How do you bind a helical surface on which greasy side chains sit among charged ones, most of them acidic? A partner has to cover the hydrocarbon without leaving the neighbouring carboxylates cut off from water and unpaired. That is the problem posed by RADIALIS-like 4, a protein from flowering plants, and we approach it with an 84-residue minibinder.

Here is the target: MASSSMSTSSWTAREDKQFEMALAKFDKDTPDRWQKIARAVGGKSTEEVKRHYELLLRDVNDIESGRYPQPRYRNTN

And here is the starting binder: ELLSSEERIKYIDFILSFADALKSVSSPRQKIILRALKRRAERLKELVEENKGDEELREKILDRVKRFAKSIFEFIISILKELQ

Computed backbone of the complex, before any changes:
């Protein structure tokens, strides 16, 4: 089942901009933080914004550990 | 040659300043990542100061600072490549 296979990759540029702004604005770990962020983004649930952030943190963790994704051996394009 | 403790701190500070300069041309996702990386880099620098009495541990933390700075720089390079 591909129930969530495209949800994180189907964020529009507008939604990502709103997410970035909301994340910076609501930067305290309050009980309603993710509800506020979801409301600011519009069109995404609380769970979708939490997942979006968790995937971004995975990238941050990889960079911090020196595991930043390597480019494939693709020097031609 | 090996970088002194001060040189390693100056290195990550330079990289973070470069990241700040790139925020205006970074995507929203890249901005979030850069902010998180900066926050973590600053916590590592605090750990260096908190452990100034333990030379061995302080040196290990400084090695992590240097490696982290290199990783942030490589991410910055990836941002610049996307602008072309």

All the structures and effects I describe are computed predictions, not measurements, and real binding may differ.

At the outset, the binder's second helix lays Ile32, Ile33, Ala36 and Leu37 along a strip that includes the target's Leu56, Val60 and Ile63. Arginines pair with the target's Glu20 and Glu64, and the third helix reaches the target's Tyr68. Throughout, mutated residues belong to the binder, and the partners they touch belong to the target.

We begin with Asp13Ser, Ile33Ala, Arg35Lys and Ala36Ile. Asp13 has no steady partner, Ile33 rests on Leu56 and Val60, Arg35 pairs with Glu20, and Ala36 touches Val60. This design is predicted to bind far worse, and it cannot be placed on the target with confidence. With no contacts to read, we cannot assign blame, and the starting binder remains the current lead.

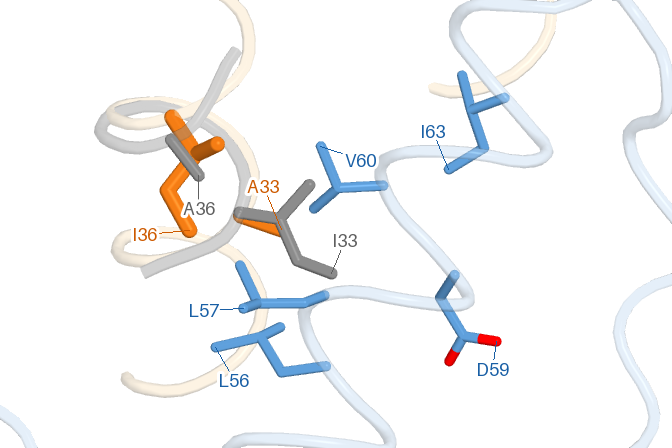
Ile33Ala and Ala36Ile near the target's Leu56 and Val60, with old side chains in gray, new ones in orange and target residues in blue. The close-ups each come from a single predicted structure, whose polar contacts are dashed; the text follows the consensus of the predictions, so the two can differ.

Next come Ser71Gly and Glu74Ala, on the third helix. Ser71 lies against Ile63 and hydrogen bonds to its backbone, while Glu74 has no lasting contact. The pair is predicted to be helpful and gives us a new lead. Gly71 only grazes Ile63, Gly66 and Tyr68, and Ala74 brushes Tyr68 and Gln70. Elsewhere, the binder's Arg35 and Arg67 gain contacts with Ala24 and Ser65, respectively. Smaller side chains may let the binder settle more comfortably.

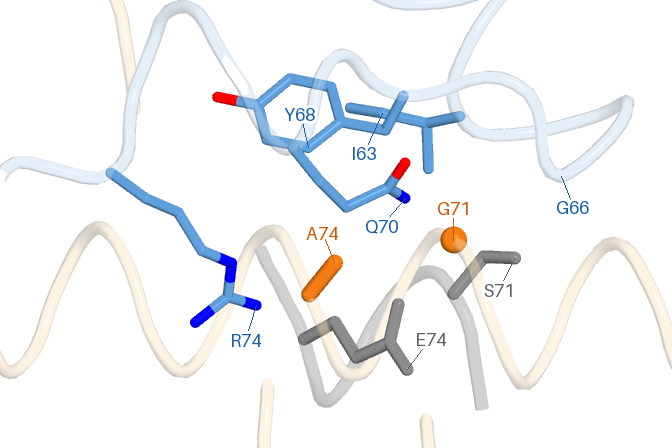
Ser71Gly and Glu74Ala beside the target's Ile63, Gly66, Tyr68 and Gln70.

To that we add Ile32Met, Ala36Ile and Phe75Tyr. Ile32 nestles among Phe19, Glu20, Leu23 and Leu56, Ala36 meets Val60, and Phe75 leans on Ile63 and Tyr68. Together they are predicted to diminish binding, so we set them aside. Ile36 adds Leu56 and Tyr75 keeps the old ring's partners, but Met32 loses Leu23, and the recently gained arginine contacts disappear. Those losses may outweigh the gain.

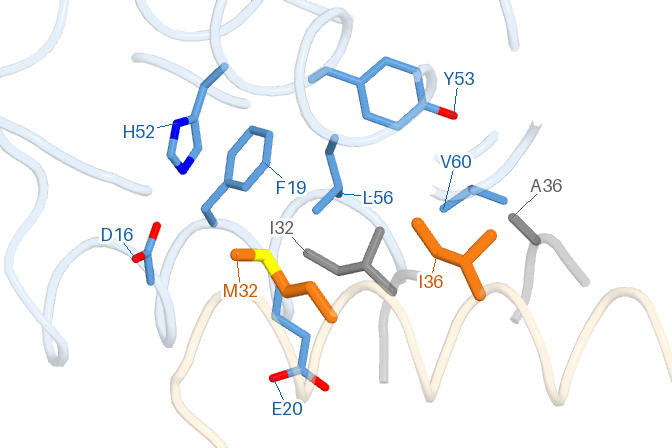
Ile32Met and Ala36Ile with the target's Phe19, Glu20, Leu56 and Val60.

Now consider Arg29Tyr, Lys31Arg, Lys66Glu and Phe75Tyr. Arg29 touches Leu56, Lys31 touches Glu20, Lys66 has no regular partner, and Phe75 still lies on Ile63 and Tyr68. The design is predicted to bind better, and all four mutations are carried forward. Tyr29 spreads over Asp16, His52 and Leu56 and hydrogen bonds to Asp59, while Arg31 forms a salt bridge with Glu20. Positions 66 and 75 show no change of partners. Tyrosine plausibly suits this mixed patch, offering a ring for packing and a hydroxyl for the carboxylate, though its share is not isolated.

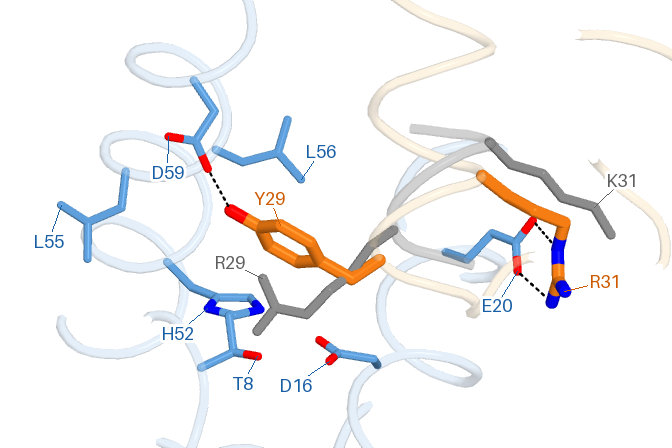
Arg29Tyr and Lys31Arg among the target's Asp16, Glu20, His52, Leu56 and Asp59.

What about Arg35Lys, Ala36Ile and Phe68Ser? Arg35 has its salt bridge to Glu20, Ala36 sits on Val60, and the binder's Phe68 covers Ile63 and Glu64. The combination is predicted to stabilize the complex and becomes the current lead. Ile36 spans Tyr53 and Val60, and the binder's Leu37 picks up Glu64, while Lys35 merely skims Ala24 and Ser68 skims Glu64. Since Ala36Ile also appeared in two rejected designs, its value may depend on the mutations around it.

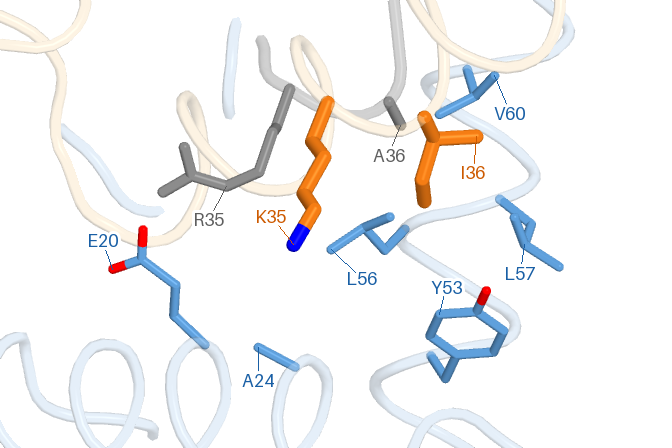
Ala36Ile and Arg35Lys near the target's Glu20, Ala24, Tyr53 and Val60.

From there we try Tyr29Phe, Leu37Ser, Arg64Lys and Tyr75Asp. Tyr29 holds its hydrogen bond to Asp59, Leu37 covers Val60, Ile63 and Glu64, the binder's Arg64 has no steady contact, and Tyr75 rests on Ile63. Predicted binding is far worse, with no reliable arrangement of the complex. Putting polar groups against hydrophobic surface is a likely cost, and losing the tyrosine hydroxyl at position 29 may add to it.

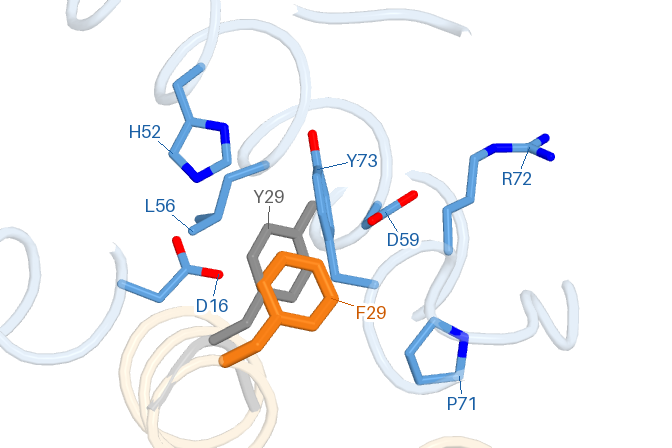
Tyr29Phe, laid onto the earlier pose, with the target's Asp16, His52, Leu56 and Asp59.

Another design combines Tyr29Pro, Ala74Val and Glu82Trp. Tyr29 engages Asp16, His52, Leu56 and Asp59, Ala74 now has no firm partner, and Glu82 grazes the target's Arg74. These mutations are predicted to destabilize the complex severely. Pro29 retains only Asp16, Val74 reaches Tyr68, and Trp82 finds nothing to hold. Losing the tyrosine's contacts seems the simplest explanation.

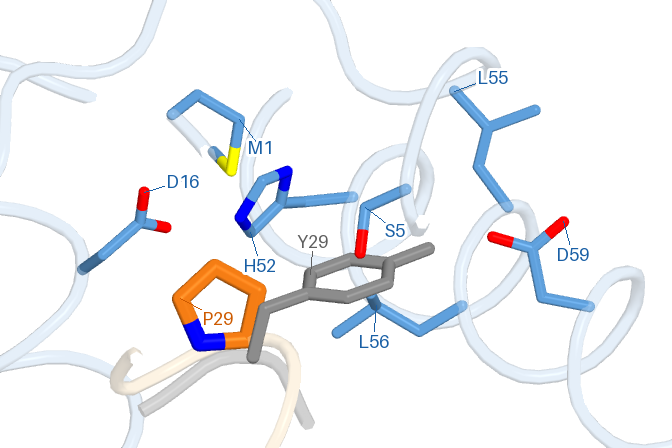
Tyr29Pro facing the target's Asp16, His52, Leu56 and Asp59.

Take Tyr29Gly, Ile33Thr and Ile36Ala. Tyr29 occupies the patch just described, Ile33 lies on Leu56 and Val60, and Ile36 on Tyr53 and Val60. The set is predicted to be very harmful, and no trustworthy pose emerges. Removing so much hydrocarbon at once probably leaves the second helix too little to bury.

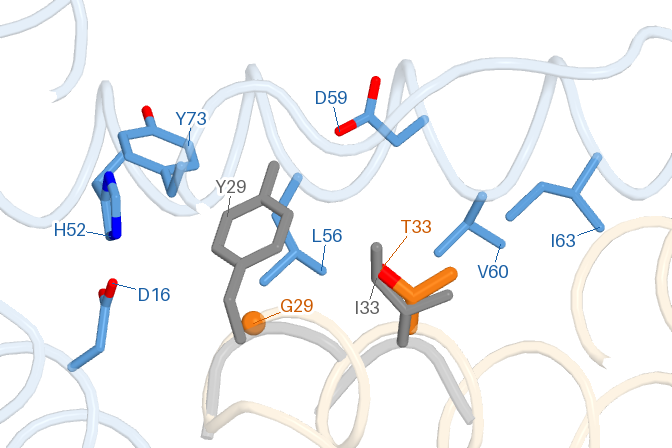
Tyr29Gly and Ile33Thr, laid onto the earlier pose, near the target's His52, Leu56, Asp59 and Val60.

We turn to Pro28Ile, Leu37Asn, Ile72Thr and Glu82Tyr. Pro28 sits against Asp16 and Lys17, and Leu37 against Val60, Ile63 and Glu64. Ile72 just reaches Ile63, as Glu82 does Arg74. This binder is predicted to bind much worse, and its placement is uncertain. An amide at position 37 may be a poor match for valine and isoleucine, although the other mutations could contribute.

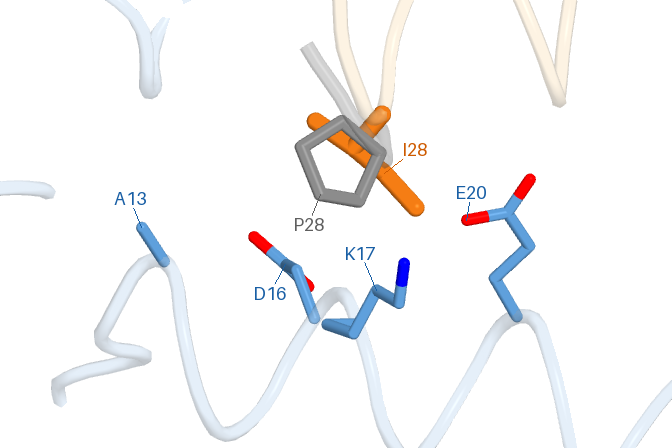
Pro28Ile, laid onto the earlier pose, beside the target's Ala13, Asp16, Lys17 and Glu20.

Suppose we make Arg31Asn, Ile33Val and Tyr75Phe. Arg31 pairs with Glu20, close to the like charge of Lys17, while Ile33 contacts Leu56 and Val60, and Tyr75 contacts Ile63. The mutations are predicted to diminish binding sharply. Asn31 has no steady partner, Val33 keeps only Val60, and Phe75 stays on Ile63. The binder's Pro28 also lets go of Asp16 and Lys17, and Tyr29 of Asp16, suggesting that the long basic side chain helps hold down this end of the helix.

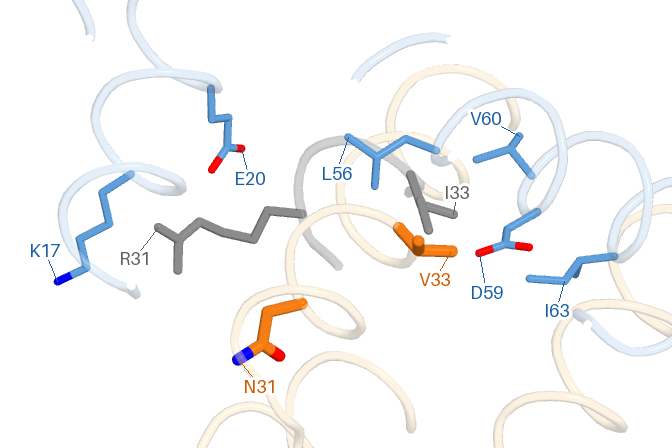
Ile33Val and Arg31Asn with the target's Lys17, Glu20, Leu56 and Val60.

Then we have Ile15Val, Ile32Ala, Ile33Ala and Arg64Lys. Ile15 and Arg64 make no lasting contact, Ile32 fits among Phe19, Glu20, Leu23 and Leu56, and Ile33 meets Leu56 and Val60. The design is predicted to bind worse. Ala32 loses Phe19 and Leu23, and Ala33 hardly reaches its partners. The binder's Ile36 gains Leu56, but that apparently does not make up for the thinner packing.

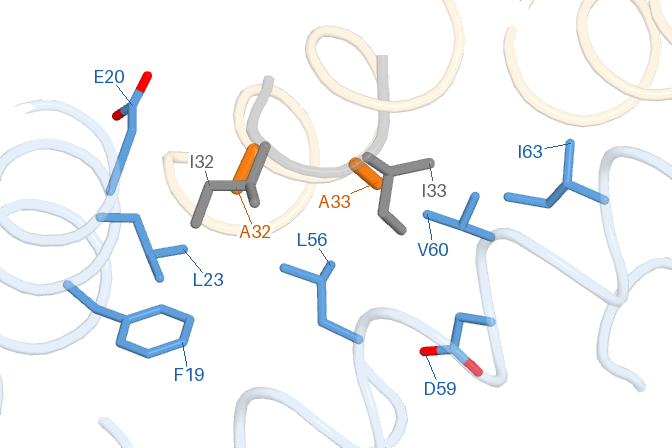
Ile32Ala and Ile33Ala opposite the target's Phe19, Leu23, Leu56 and Val60.

Now pair Leu37Ala with Arg39Glu. Leu37 lies across Val60, Ile63 and Glu64, whereas Arg39 has no regular partner. The prediction is a strongly destabilized complex. Ala37 only brushes Val60 and Glu64, and Glu39 stays unengaged. The binder's Ile33 picks up Asp59 and Ile63, while its Pro28 loses Lys17 and its Tyr29 loses Asp16, as though the helix shifts to fill a gap.

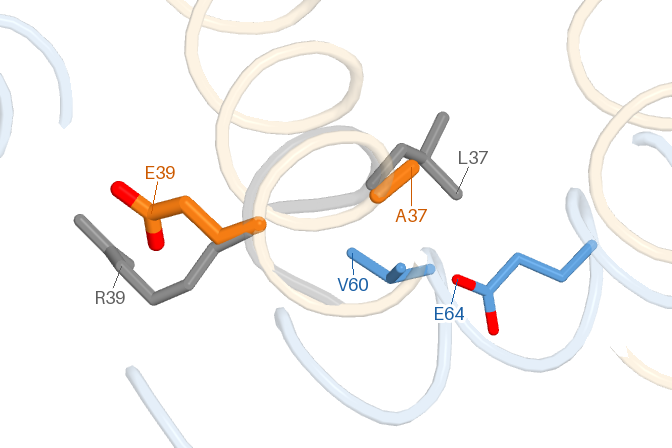
Leu37Ala and Arg39Glu, with the old binder laid onto the new pose, near the target's Val60 and Glu64.

A related design joins Leu37Ala to Ile61Leu. Leu37 starts with the same partners, and the binder's Ile61 has no steady ones. This too is predicted to be very harmful. Ala37 again loses Ile63 and scarcely meets Val60 and Glu64, while Leu61 gains nothing. Two large losses with different companion mutations point to the missing leucine at position 37 as the likely cause.

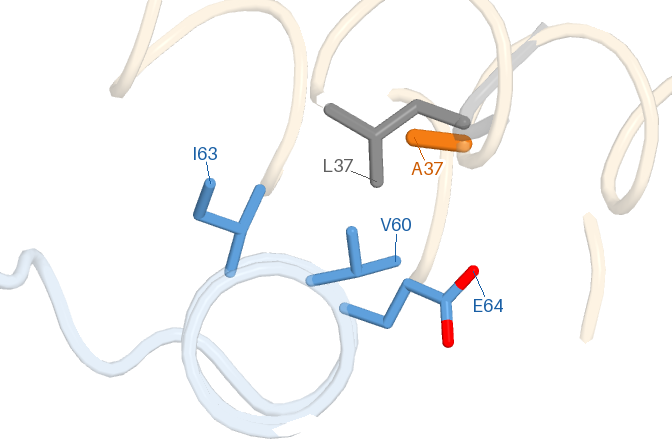
Leu37Ala facing the target's Val60, Ile63 and Glu64.

Consider Leu37Met, Arg40Leu, Arg67Ser and Ser78Pro. Leu37 covers its usual patch, and Arg40 hydrogen bonds to Asn61 and pairs with Glu64. Arg67 grazes Glu64, and Ser78 rests on Tyr68. The result is predicted to bind far worse, with no dependable pose to inspect. Leucine cannot replace arginine's polar bonds, and proline tends to disrupt a helix, so several causes are plausible.

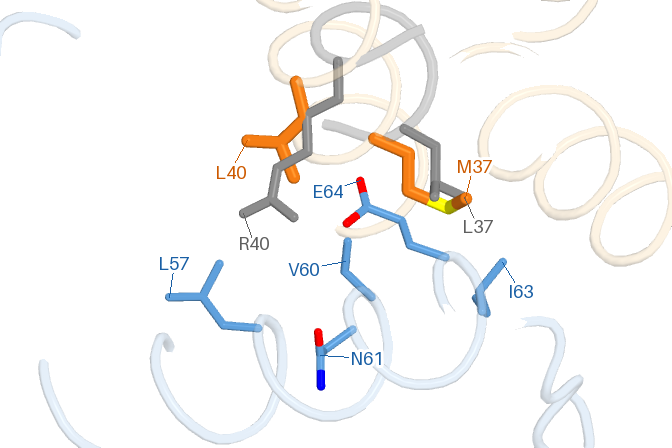
Leu37Met and Arg40Leu near the target's Val60, Asn61, Ile63 and Glu64.

On the third helix we try Gly71Phe, Lys81His and Glu82Trp. Gly71 lightly touches Ile63, Lys81 has no firm contact, and Glu82 skims Arg74. These are predicted to diminish binding greatly. Phe71 lies against Glu64, Ser65 and Gly66, while His81 and Trp82 have no steady partners. New contacts need not be favourable, and a bulky ring on this polar stretch may prop the helix away.

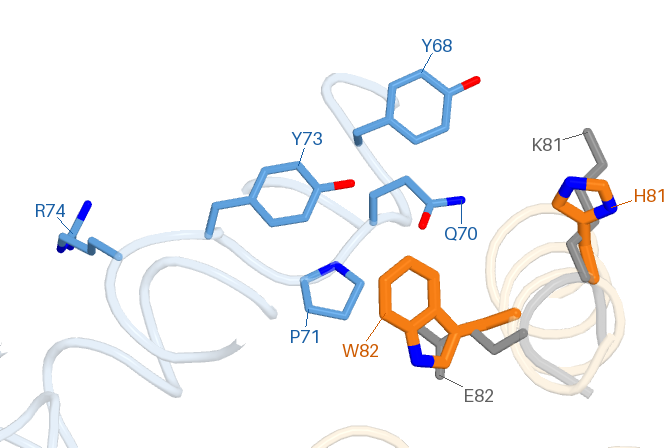
Glu82Trp and Lys81His with the target's Tyr68, Gln70, Tyr73 and Arg74.

What happens with Lys35Asp, Arg67Gln and Lys81Glu? Lys35 and Arg67 make only glancing contact, with Ala24 and Glu64 respectively, and Lys81 is unengaged. The complex is predicted to be much less stable. Gln67 hydrogen bonds to the backbone of Glu64, but neither new acid finds a partner. The binder's Pro28 loses Lys17, and its Tyr29 loses Asp16 and His52. A reasonable inference is that a more negative binder suits this acidic surface poorly.

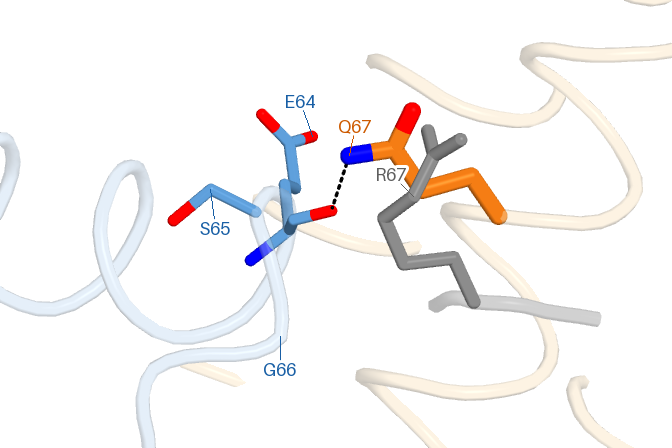
Arg67Gln beside the target's Glu64, Ser65 and Gly66.

Back on the second helix, we make Ile32Met and Ile33Ala. Ile32 touches Phe19, Glu20, Leu23 and Leu56, and Ile33 touches Leu56 and Val60. The pair is predicted to be harmless but no real help, so the current lead stands. Met32 keeps all those partners and adds Asp16, Ala33 nearly loses touch, and the binder's Ile36 gains Leu56. Large neighbours can apparently cover for a small residue at position 33.

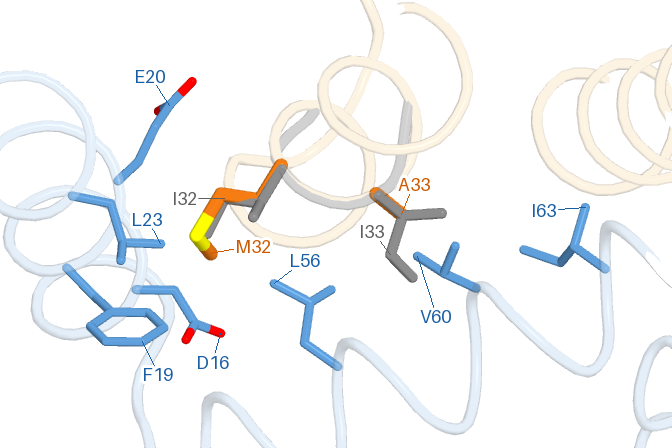
Ile32Met and Ile33Ala among the target's Asp16, Phe19, Leu23, Leu56 and Val60.

Now take Gln30Val, Arg40Asn, Ile72Val and Ala74Gln. Arg40 bonds to Asn61 and Glu64, Ile72 brushes Ile63, and Gln30 and Ala74 have no lasting partners. This design is predicted to bind worse. Asn40 hydrogen bonds to Glu64, but the salt bridge and the link to Asn61 are gone, and the other mutated positions gain nothing. The binder's Lys35 now pairs with Glu20, while its Leu37 slips off Val60. A short neutral amide is probably an incomplete substitute for arginine.

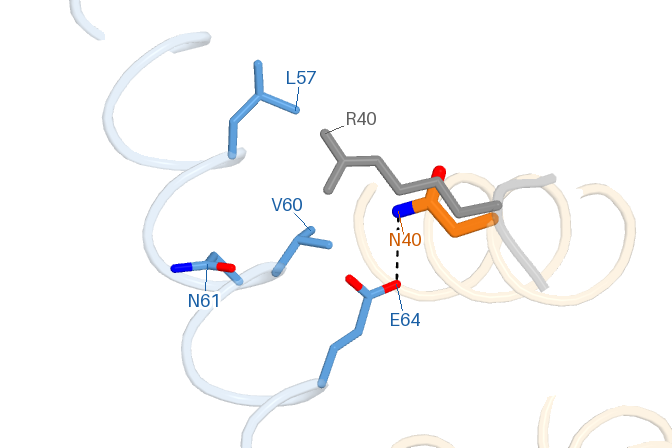
Arg40Asn near the target's Leu57, Val60, Asn61 and Glu64.

The best design overall is therefore the fifth, which is predicted to bind far better than the start and has a confidently modelled interface. It carries Arg29Tyr, Lys31Arg, Arg35Lys, Ala36Ile, Lys66Glu, Phe68Ser, Ser71Gly, Glu74Ala and Phe75Tyr.

Here is its sequence: ELLSSEERIKYIDFILSFADALKSVSSPYQRIILKILKRRAERLKELVEENKGDEELREKILDRVERSAKGIFAYIISILKELQ

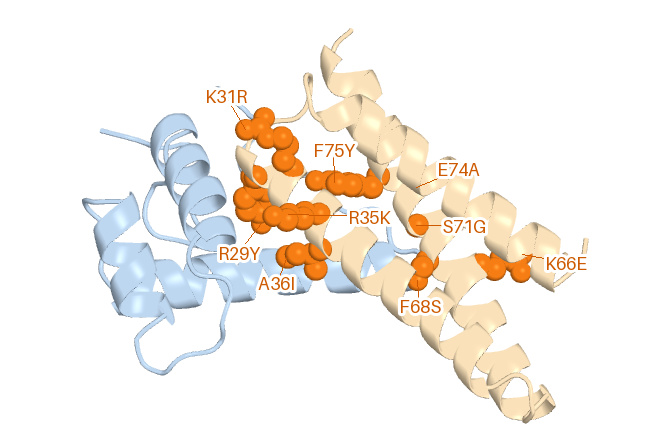
The whole final complex, with the target in pale blue, the binder in pale orange and side chains that differ from the start as orange spheres.

So what does this target want? Because the mutations came in groups, preferences at single positions are inferences. The predictions favor a hydrophobic ridge on the binder's second helix, with leucine at 37 over the target's Val60 and Ile63, isoleucine at 36 reaching Tyr53, and a large nonpolar residue at 32 against Phe19 and Leu23. Position 33 can be small when Met32 and Ile36 accompany it.

Around that ridge, they favor binder side chains that answer the target's acids: Tyr29 for Asp59, Arg31 for Glu20 and Arg40 for Glu64. On the third helix, they favor a very small residue at 71 and an aromatic ring at 75. The things to avoid, by these predictions, are a small or polar residue at 37, loss of the ring at 29, short replacements for those arginines, bulk at 71, and trading the basic residues at the rim for acidic or neutral ones.